# Side-chain changes in an antibody Fv against a RelE/ParE toxin

The site on this Bacillota type II toxin-antitoxin system RelE/ParE family toxin posed a mixed chemical problem: acidic and basic side chains lay among hydrophobic ones and exposed backbone, so a binder had to accommodate all of them at once. Every structure and effect reported here came from computational prediction, not from measurement.

Target: MTALKMMDNVEKAIMGLAVMPQKCPLVTDERLAMMGYRKLFVKNYIVFFTINEKSKVVDIERILYARRDWRHII

Starting Fv: VH: EVQLVESGAEVKKPGSSVKVSCKASGGSLSFIPISWVRQAPGQGLEWMGRIAGLSRNARYAQKFQGRVTITADESTSTAYMELSSLRSEDTAVYYCAREPDVLYGIGFAYWGQGTTVTVSS VL: QSALTQPASVSGSLGQSVTISCTGTSSDVGFYNYFSWYQQHPGKAPNLMIYDTNRPSGVSNRFSGSKSGNTASLTISGLQAEDEADYYCSSEDLISTVVFGGGTKLTVL

Folding the sequences together gives this model.
Amino acid sequence: MTALKMMDNVEKAIMGLAVMPQKCPLVTDERLAMMGYRKLFVKNYIVFFTINEKSKVVDIERILYARRDWRHII
Amino acid sequence: EVQLVESGAEVKKPGSSVKVSCKASGGSLSFIPISWVRQAPGQGLEWMGRIAGLSRNARYAQKFQGRVTITADESTSTAYMELSSLRSEDTAVYYCAREPDVLYGIGFAYWGQGTTVTVSS
Amino acid sequence: QSALTQPASVSGSLGQSVTISCTGTSSDVGFYNYFSWYQQHPGKAPNLMIYDTNRPSGVSNRFSGSKSGNTASLTISGLQAEDEADYYCSSEDLISTVVFGGGTKLTVL
């Protein structure tokens, strides 16, 4: 899969966060979860984000390629 | 191949501000996260903050919160770091650095050449 | 935040091995705790040598990284004169923050 096609899939998934972003689980790390970091898996990528309830904004914090086992521990 | 080219050296007076640019080229054409790391003469590396490419959100190290602003211009593939209320201890080399785009990996694989900022009367 | 602790200096003879340690506190080493190592020669930008415990393409296999608990280690085998440099570790939580150690000067005897 080309980088452009994978980025398109990630962008579409991110746009979907406009609808009920709270459905995405918090990250497993307790400190980061208390800060409100959530995860969204898109194929082989993880999108980390937060929700600002006052401004109604979803802040994309980082996009990483997911290592083989990360889906079960992050 | 990814290349990061920073703006030229600056000499500033205490109390003023400096804005350093970092132009990215090569690799993916999409803008990717850029971090800023500084190093005072004879001292170690100090992470200042990062701007996330897609959301343009910036996160800052606690030490610099309130004095640093990191921004980006996607149309020119350029990131900026502005440090305000400069003091003599802000004299340092300022690097931009980035991780590999959407491929994989962590750590700063690419570094700019460094921008020397000297703060003196 | 706590800084990562590295020895100020280490030394080794040509052809020998050295290990540089990097120890964090619980605030610097969380559940998601990933260390990286950088080599810096005078007047140059840092160069990534190890990310987590992996070696980037193009980095000599004389460099290896490991971690145990809150401590990461960089091991350089077969020391060569050009290995004389400053070495920095960093730690990150994958999402929000990065911290650097104070650096270690390696002298090759």
């Amino acid at each position: 899969m080309t980088a452009l096609k994978m980025m398109d899939n990630v962008e579409k998934a991110i746009m979907g966060l406009a609808v009920m972003p709270q459905k995405c689980p918090l990250v497993t790390d307790e400190r980061l979860a208390m800060m409100g970091y959530r995860k969204l898996f898109v194929k082989n990528y993880i999108v980390f984000f937060t929700i600002n309830e006052k401004s109604k904004v979803v802040d994309i914090e980082r996009i990483l390629y997911a290592r083989r086992d990360w889906r079960h521990i992050i | 191949e990814v290349q990061l080219v920073e703006s030229g050296a600056e000499v500033k007076k205490p109390g003023s501000s400096v804005k350093v640019s970092c132009k990215a080229s090569g690799g993916s054409l999409s803008f990717i996260p850029i971090s800023w790391v500084r190093q005072a003469p004879g001292q170690g590396l100090e992470w200042m903050g990062r701007i996330a490419g897609l959301s343009r959100n910036a996160r800052y190290a606690q030490k610099f919160q309130g004095r640093v602003t990191i921004t980006a211009d996607e149309s020119t593939s350029t990131a900026y770091m502005e440090l305000s209320s400069l003091r003599s201890e802000d004299t340092a080399v300022y690097y931009c650095a980035r991780e590999p785009d959407v491929l994989y990996g962590i750590g700063f694989a690419y570094w700019g050449q460094g921008t020397t900022v000297t703060v003196s009367s | 935040q706590s800084a990562l602790t590295q020895p100020a200096s280490v030394s080794g003879s040509l052809g020998q091995s050295v290990t540089i340690s990097c120890t964090g506190t619980s605030s610097d080493v969380g559940f998601y705790n990933y260390f990286s190592w950088y080599q810096q020669h005078p007047g140059k930008a840092p160069n990534l040598m190890i990310y987590d415990t992996n070696r980037p393409s193009g980095v000599s296999n004389r460099f290896s990284g490991s971690k145990s608990g809150n401590t990461a280690s960089l091991t350089i085998s077969g020391l060569q004169a050009e290995d004389e440099a400053d070495y920095y570790c960093s730690s990150e939580d994958l999402i929000s923050t990065v911290v650097f150690g104070g650096g270690t000067k390696l002298t090759v005897l």

Numbering ran sequentially along each chain. Antibody residues were labelled heavy or light; unlabelled residues belonged to the target. Each step modified the parent, the best design so far, and only improvements were carried forward.

## Step 1: heavy p.Asn57Ile; light p.Tyr32Asp, p.Ser96Asp

Heavy Asn57 touched Asp59, and light Ser96 touched Tyr37. Light Tyr32 lay against Asp29, Leu32 and Ile74 and hydrogen-bonded to target backbone. With these changes made, the parent was predicted to remain the far better binder. No reliable pose emerged to explain the loss.

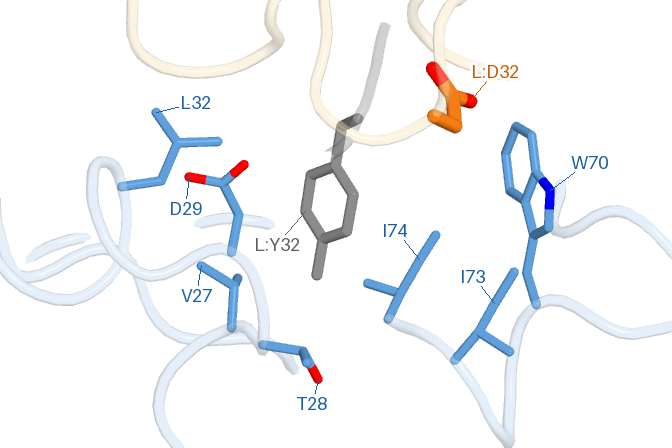
Light p.Tyr32Asp overlaid on the parent's pose near Thr28, Asp29 and Ile74, with the old side chain gray, the new orange and target residues blue. These views use one predicted model apiece and draw its polar contacts as dashes; the description keeps to bonds found in a majority of the models.

## Step 2: heavy p.Leu54Tyr, p.Asp101Leu

Heavy Leu54 grazed Ile14 and Ile63; heavy Asp101 had no steady partner. The computed verdict was inconsequential. The tyrosine reached Ile60, Arg62 and Ile63, but heavy Ser55 lost its packing against Ile60, possibly offsetting the gain.

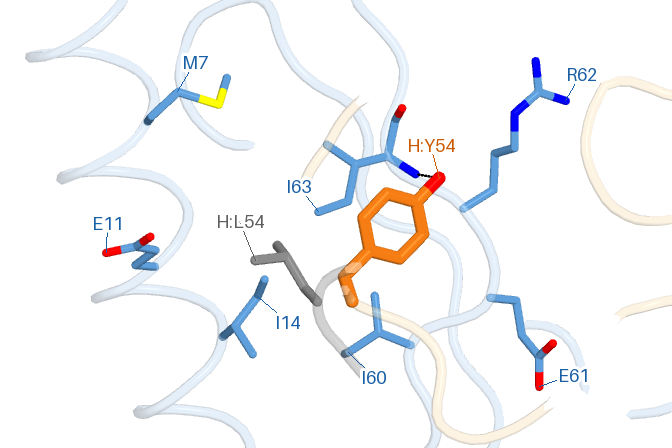
Heavy p.Leu54Tyr near Ile60, Arg62 and Ile63.

## Step 3: heavy p.Leu54Tyr, p.Leu103Gly; light p.Glu92Asp

Heavy Leu54 skimmed Ile14 and Ile63, heavy Leu103 brushed Tyr65, and light Glu92 paired with Arg62. This set outperformed the parent in prediction and replaced it. The tyrosine met Glu11, Ile14 and Ile60, the salt bridge survived, and heavy Val102 gained Leu64 and Tyr65. The ring probably filled hydrophobic space, and glycine may have let the loop settle, although no change was isolated.

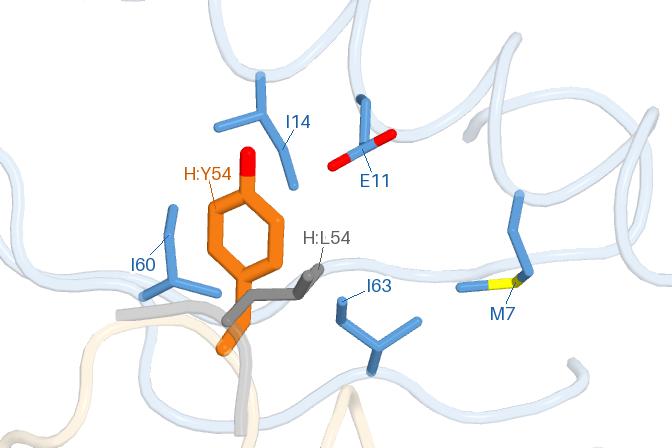
Heavy p.Leu54Tyr near Glu11, Ile14 and Ile60.

## Step 4: light p.Tyr32Asp, p.Ser96Gly

Light Tyr32 rested on Asp29 and Ile74, and light Ser96 on Tyr37. With both replaced, the variant was expected to roughly match the parent as a binder. Those contacts vanished, but a new salt bridge from heavy Arg50 to Glu61 may have compensated.

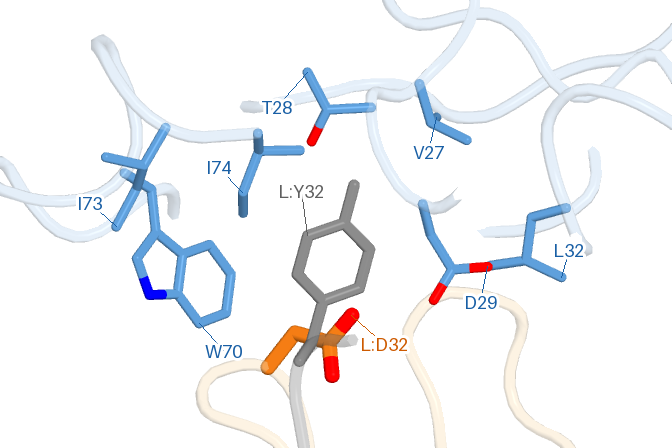
Light p.Tyr32Asp near Asp29 and Ile74.

## Step 5: heavy p.Ala52Arg; light p.Tyr32Thr

Heavy Ala52 touched Glu61, while light Tyr32 covered Asp29 and Ile74. Modelling judged the pair detrimental. The arginine bridged to Asp59 and Glu61, but the threonine found no partner and heavy Asn57 lost its hydrogen bond to Glu61. The added charge pairing apparently could not repay the losses.

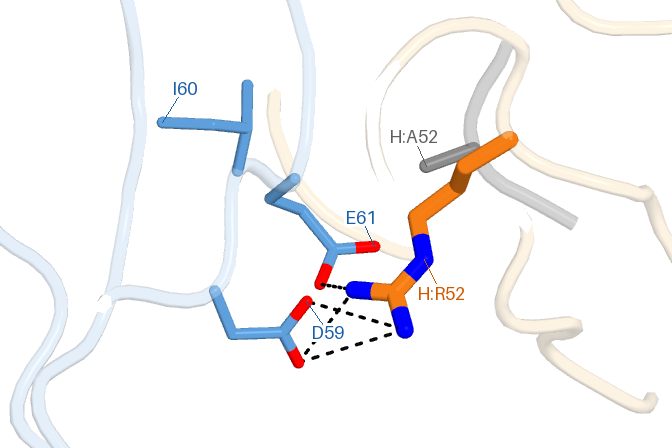
Heavy p.Ala52Arg near Asp59 and Glu61.

## Step 6: heavy p.Asn57Ile; light p.Gly30Ser

Heavy Asn57 contacted Asp59 and hydrogen-bonded to Glu61; light Gly30 grazed Asp29. The set's predicted standing was about level with the parent. Isoleucine kept the Asp59 contact and serine stayed peripheral, suggesting that the hydrogen bond was dispensable.

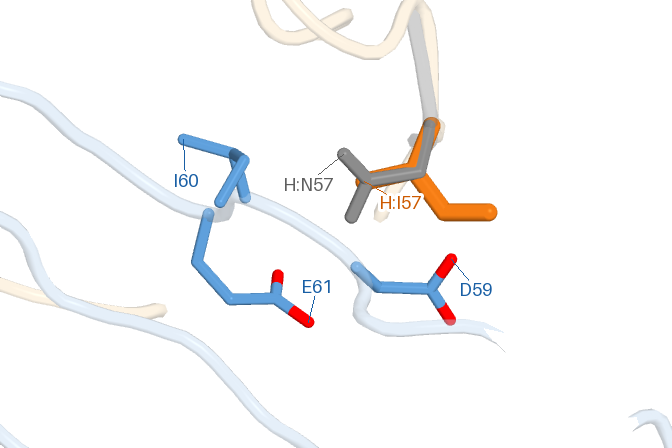
Heavy p.Asn57Ile near Asp59 and Glu61.

## Step 7: heavy p.Ser28Phe, p.Ala109Asp; light p.Ser96Gly

Neither heavy residue had a steady target contact; light Ser96 touched Tyr37. After these changes, the parent remained the better predicted binder. The new heavy side chains stayed unengaged, and the glycine only skimmed Arg62. Contacts shifted around Glu61 but offered no clear explanation.

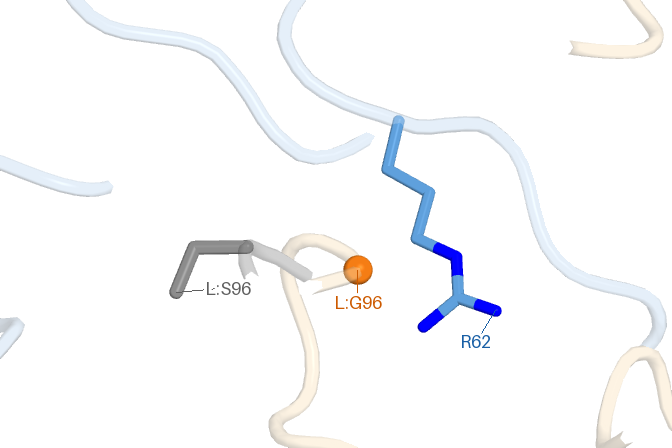
Light p.Ser96Gly near Arg62, with the parent overlaid on the new pose.

## Step 8: heavy p.Phe31Tyr, p.Arg59Asn; light p.Leu94Gln

Heavy Phe31 touched Met7 and Ile63, and heavy Arg59 bonded to Tyr37 and Glu61. Light Leu94 lay against Leu64 and Trp70, its backbone bonded to Arg62. The computed effect was detrimental, and the complex could not be placed with confidence. Removing a salt bridge or adding polarity at hydrophobic contacts could each have contributed.

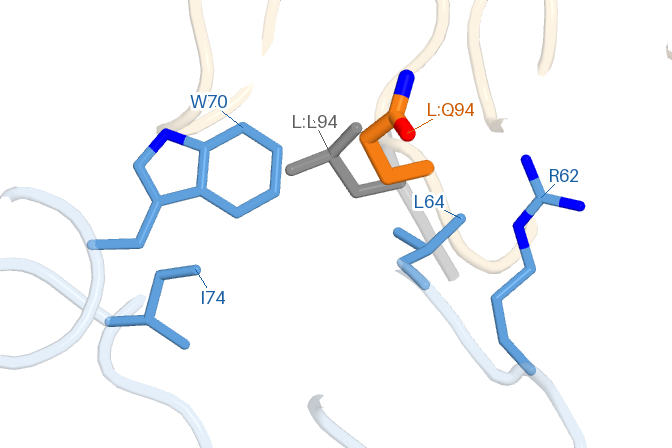
Light p.Leu94Gln near Leu64 and Trp70.

## Step 9: heavy p.Asn57Ile, p.Asp101Leu; light p.Tyr34Leu

Heavy Asn57 engaged Asp59 and Glu61, whereas heavy Asp101 and light Tyr34 lacked steady partners. The set ranked above the parent in prediction and was kept. Heavy Ile57 retained both neighbours, heavy Leu101 met Met7 and bonded through its backbone to Tyr45, and light Leu34 brushed Trp70. Extra nonpolar contact plausibly helped, although each heavy change had earlier appeared in a neutral set.

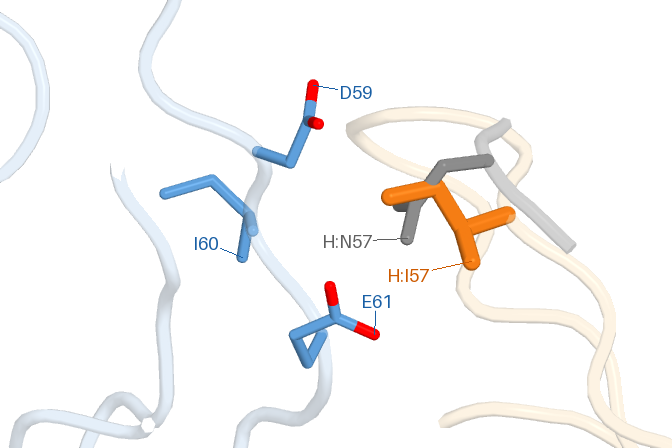
Heavy p.Asn57Ile near Asp59, Ile60 and Glu61.

## Step 10: light p.Asn54Met, p.Leu94Asp

Light Asn54 scarcely reached Arg67; light Leu94 sat among Phe48, Trp70 and Ile74. With both changed, the parent was expected to bind far better than the variant. No dependable pose resulted. Burying a carboxylate in that hydrophobic cluster was a likely cost, consistent with the glutamine-containing variant of step 8.

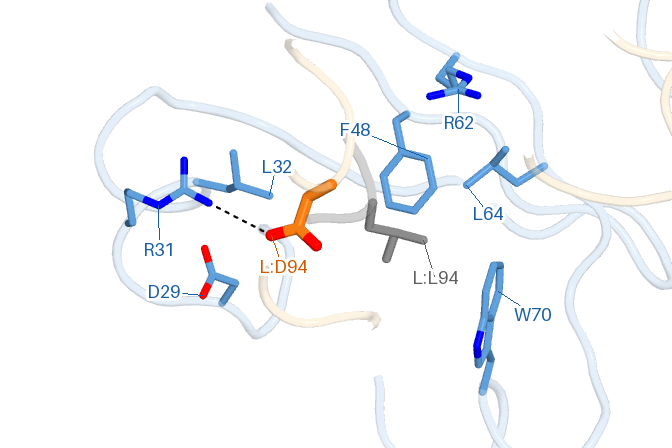
Light p.Leu94Asp near Phe48, Leu64 and Trp70.

## Step 11: heavy p.Ser28Phe, p.Ala109Asp

Neither original residue consistently touched the target. The modelled verdict was detrimental. Neither replacement made contact, while heavy Glu99 lost Leu64 and heavy Ile106 lost Trp70. Aspartate at the base of CDR-H3 may have disturbed that loop, here and in step 7.

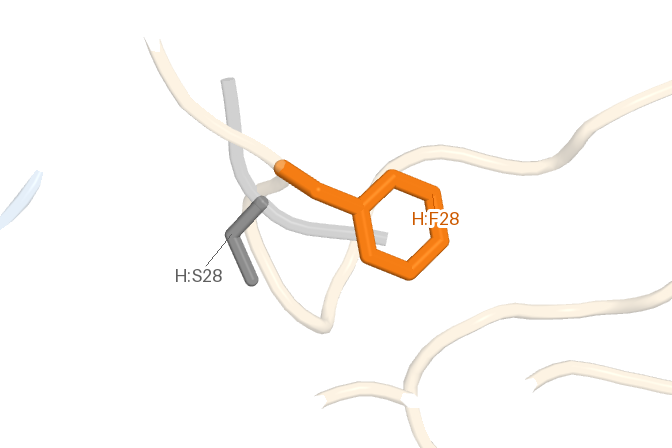
Heavy p.Ser28Phe, with the parent overlaid on the new pose and no target residue close enough to draw.

## Step 12: heavy p.Ser55Asn; light p.Tyr32Asp

Heavy Ser55 hydrogen-bonded to the Ile60 backbone; light Tyr32 bonded to Thr28 and Asp29 and touched Ile74. This set fell far below the parent in prediction and gave no trustworthy pose. Lost hydrogen bonds may have mattered. Because step 4 had tolerated the same aspartate, the heavy change or the altered parent probably contributed.

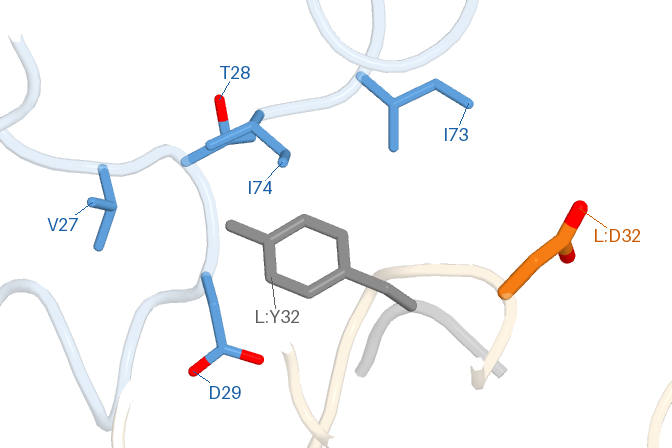
Light p.Tyr32Asp near Thr28, Asp29 and Ile74.

## Step 13: heavy p.Ser28Phe, p.Leu29Phe

Both original residues lacked steady target contacts. With the two phenylalanines in place, the variant was predicted to outperform the parent as a binder and succeeded it. Heavy Phe28 settled on Ala3 and Leu4, a nonpolar helical surface suited to a ring. Heavy Phe29 made no contact but may have positioned its neighbour; the absence of heavy Asp109 could also explain the contrast with step 11.

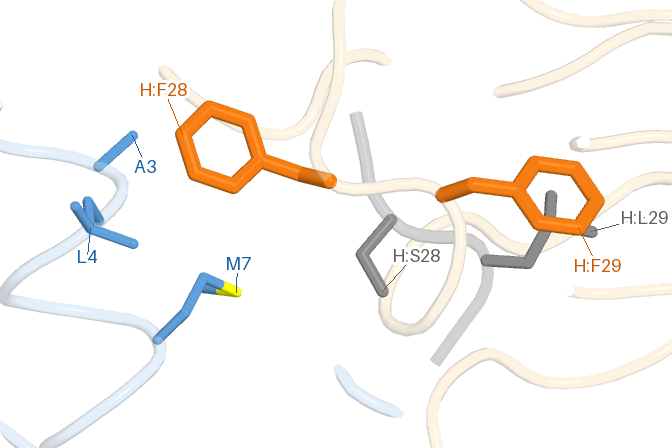
Heavy p.Ser28Phe and p.Leu29Phe with Ala3, Leu4 and Met7.

## Step 14: heavy p.Phe31Tyr, p.Ile57His; light p.Ile95Ser

Heavy Phe31 touched Met7, heavy Ile57 touched Asp59, and light Ile95 nestled among Leu32, Tyr37 and Phe48. Computation judged the variant strongly detrimental. Both heavy positions kept their partners, and the tyrosine added a bond to Glu11. The serine met Met35 and Tyr37 but lost Leu32 and Phe48, suggesting an underfilled hydrophobic patch.

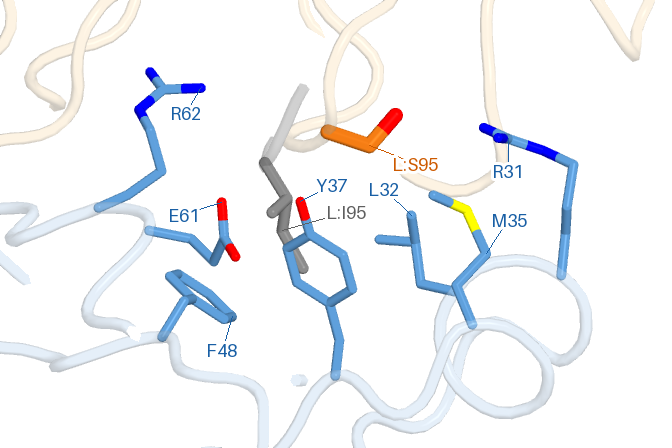
Light p.Ile95Ser near Leu32, Tyr37 and Phe48.

## Step 15: heavy p.Phe28Thr, p.Glu99Gly, p.Gly103Leu

Heavy Phe28 covered Ala3 and Leu4, heavy Glu99 paired with Arg62, and heavy Gly103 grazed Tyr65. The set's predicted standing was far below the parent, with no reliable pose. Loss of the ring, the salt bridge or loop flexibility might have been responsible.

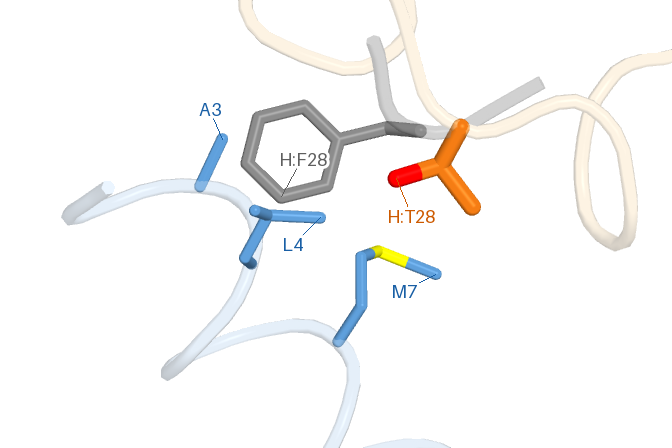
Heavy p.Phe28Thr near Ala3, Leu4 and Met7.

## Step 16: heavy p.Phe28Asn, p.Phe31Trp; light p.Asp93Phe

Heavy Phe28 lay on Ala3 and Leu4, heavy Phe31 touched Met7, and light Asp93 paired with Arg31. These changes left the parent the much better predicted binder. The asparagine shifted to Met7, the tryptophan reached Met7, Glu11 and Ile63, and light Phe93 touched Arg31 without pairing its charge. The larger rings apparently could not replace the lost salt bridge and helix-end contact.

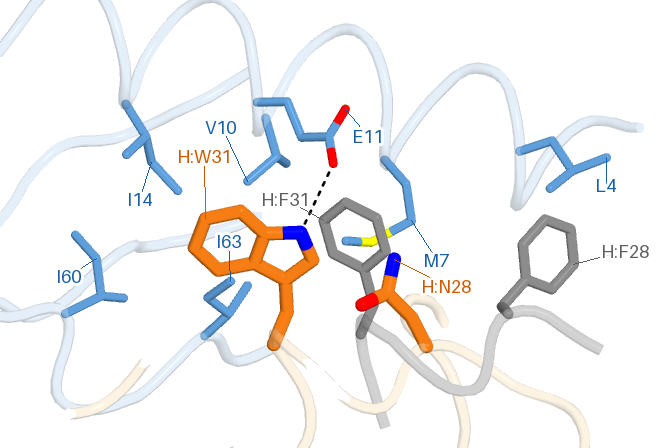
Heavy p.Phe31Trp and p.Phe28Asn with Leu4, Met7, Glu11 and Ile63.

## The final design

The step 13 design was best overall, ranking far above the start with a moderately confident predicted interface. It carried heavy p.Ser28Phe, p.Leu29Phe, p.Leu54Tyr, p.Asn57Ile, p.Asp101Leu and p.Leu103Gly, plus light p.Tyr34Leu and p.Glu92Asp.

Final Fv: VH: EVQLVESGAEVKKPGSSVKVSCKASGGFFSFIPISWVRQAPGQGLEWMGRIAGYSRIARYAQKFQGRVTITADESTSTAYMELSSLRSEDTAVYYCAREPLVGYGIGFAYWGQGTTVTVSS VL: QSALTQPASVSGSLGQSVTISCTGTSSDVGFYNLFSWYQQHPGKAPNLMIYDTNRPSGVSNRFSGSKSGNTASLTISGLQAEDEADYYCSSDDLISTVVFGGGTKLTVL

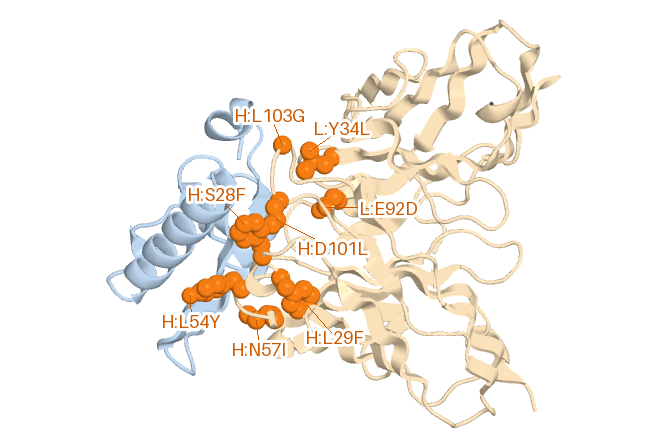
The final complex, with the target pale blue, the binder pale orange and side chains differing from the start as orange spheres.

## What the predictions favored

The predictions favored aliphatic side chains at light 94, against Phe48, Trp70 and Ile74, and at light 95, against Leu32, Tyr37 and Phe48. Aromatic rings suited heavy 28, over Ala3 and Leu4, and heavy 54, beside Ile14, Ile60 and Ile63, although each accompanied a gain only in certain combinations.

Around these contacts, the favored designs matched charges: acids at heavy 99 and light 92 for Arg62, at light 93 for Arg31 and at light 52 for Arg67, and arginine at heavy 59 for Glu61. Heavy Ser55, heavy Gly105 and light Tyr32 hydrogen-bonded to target backbone.

The predictions disfavored sets that made light 94 or 95 polar, removed established salt bridges or placed aspartate at heavy 109. Since no change was tested alone, each of these preferences remained an inference.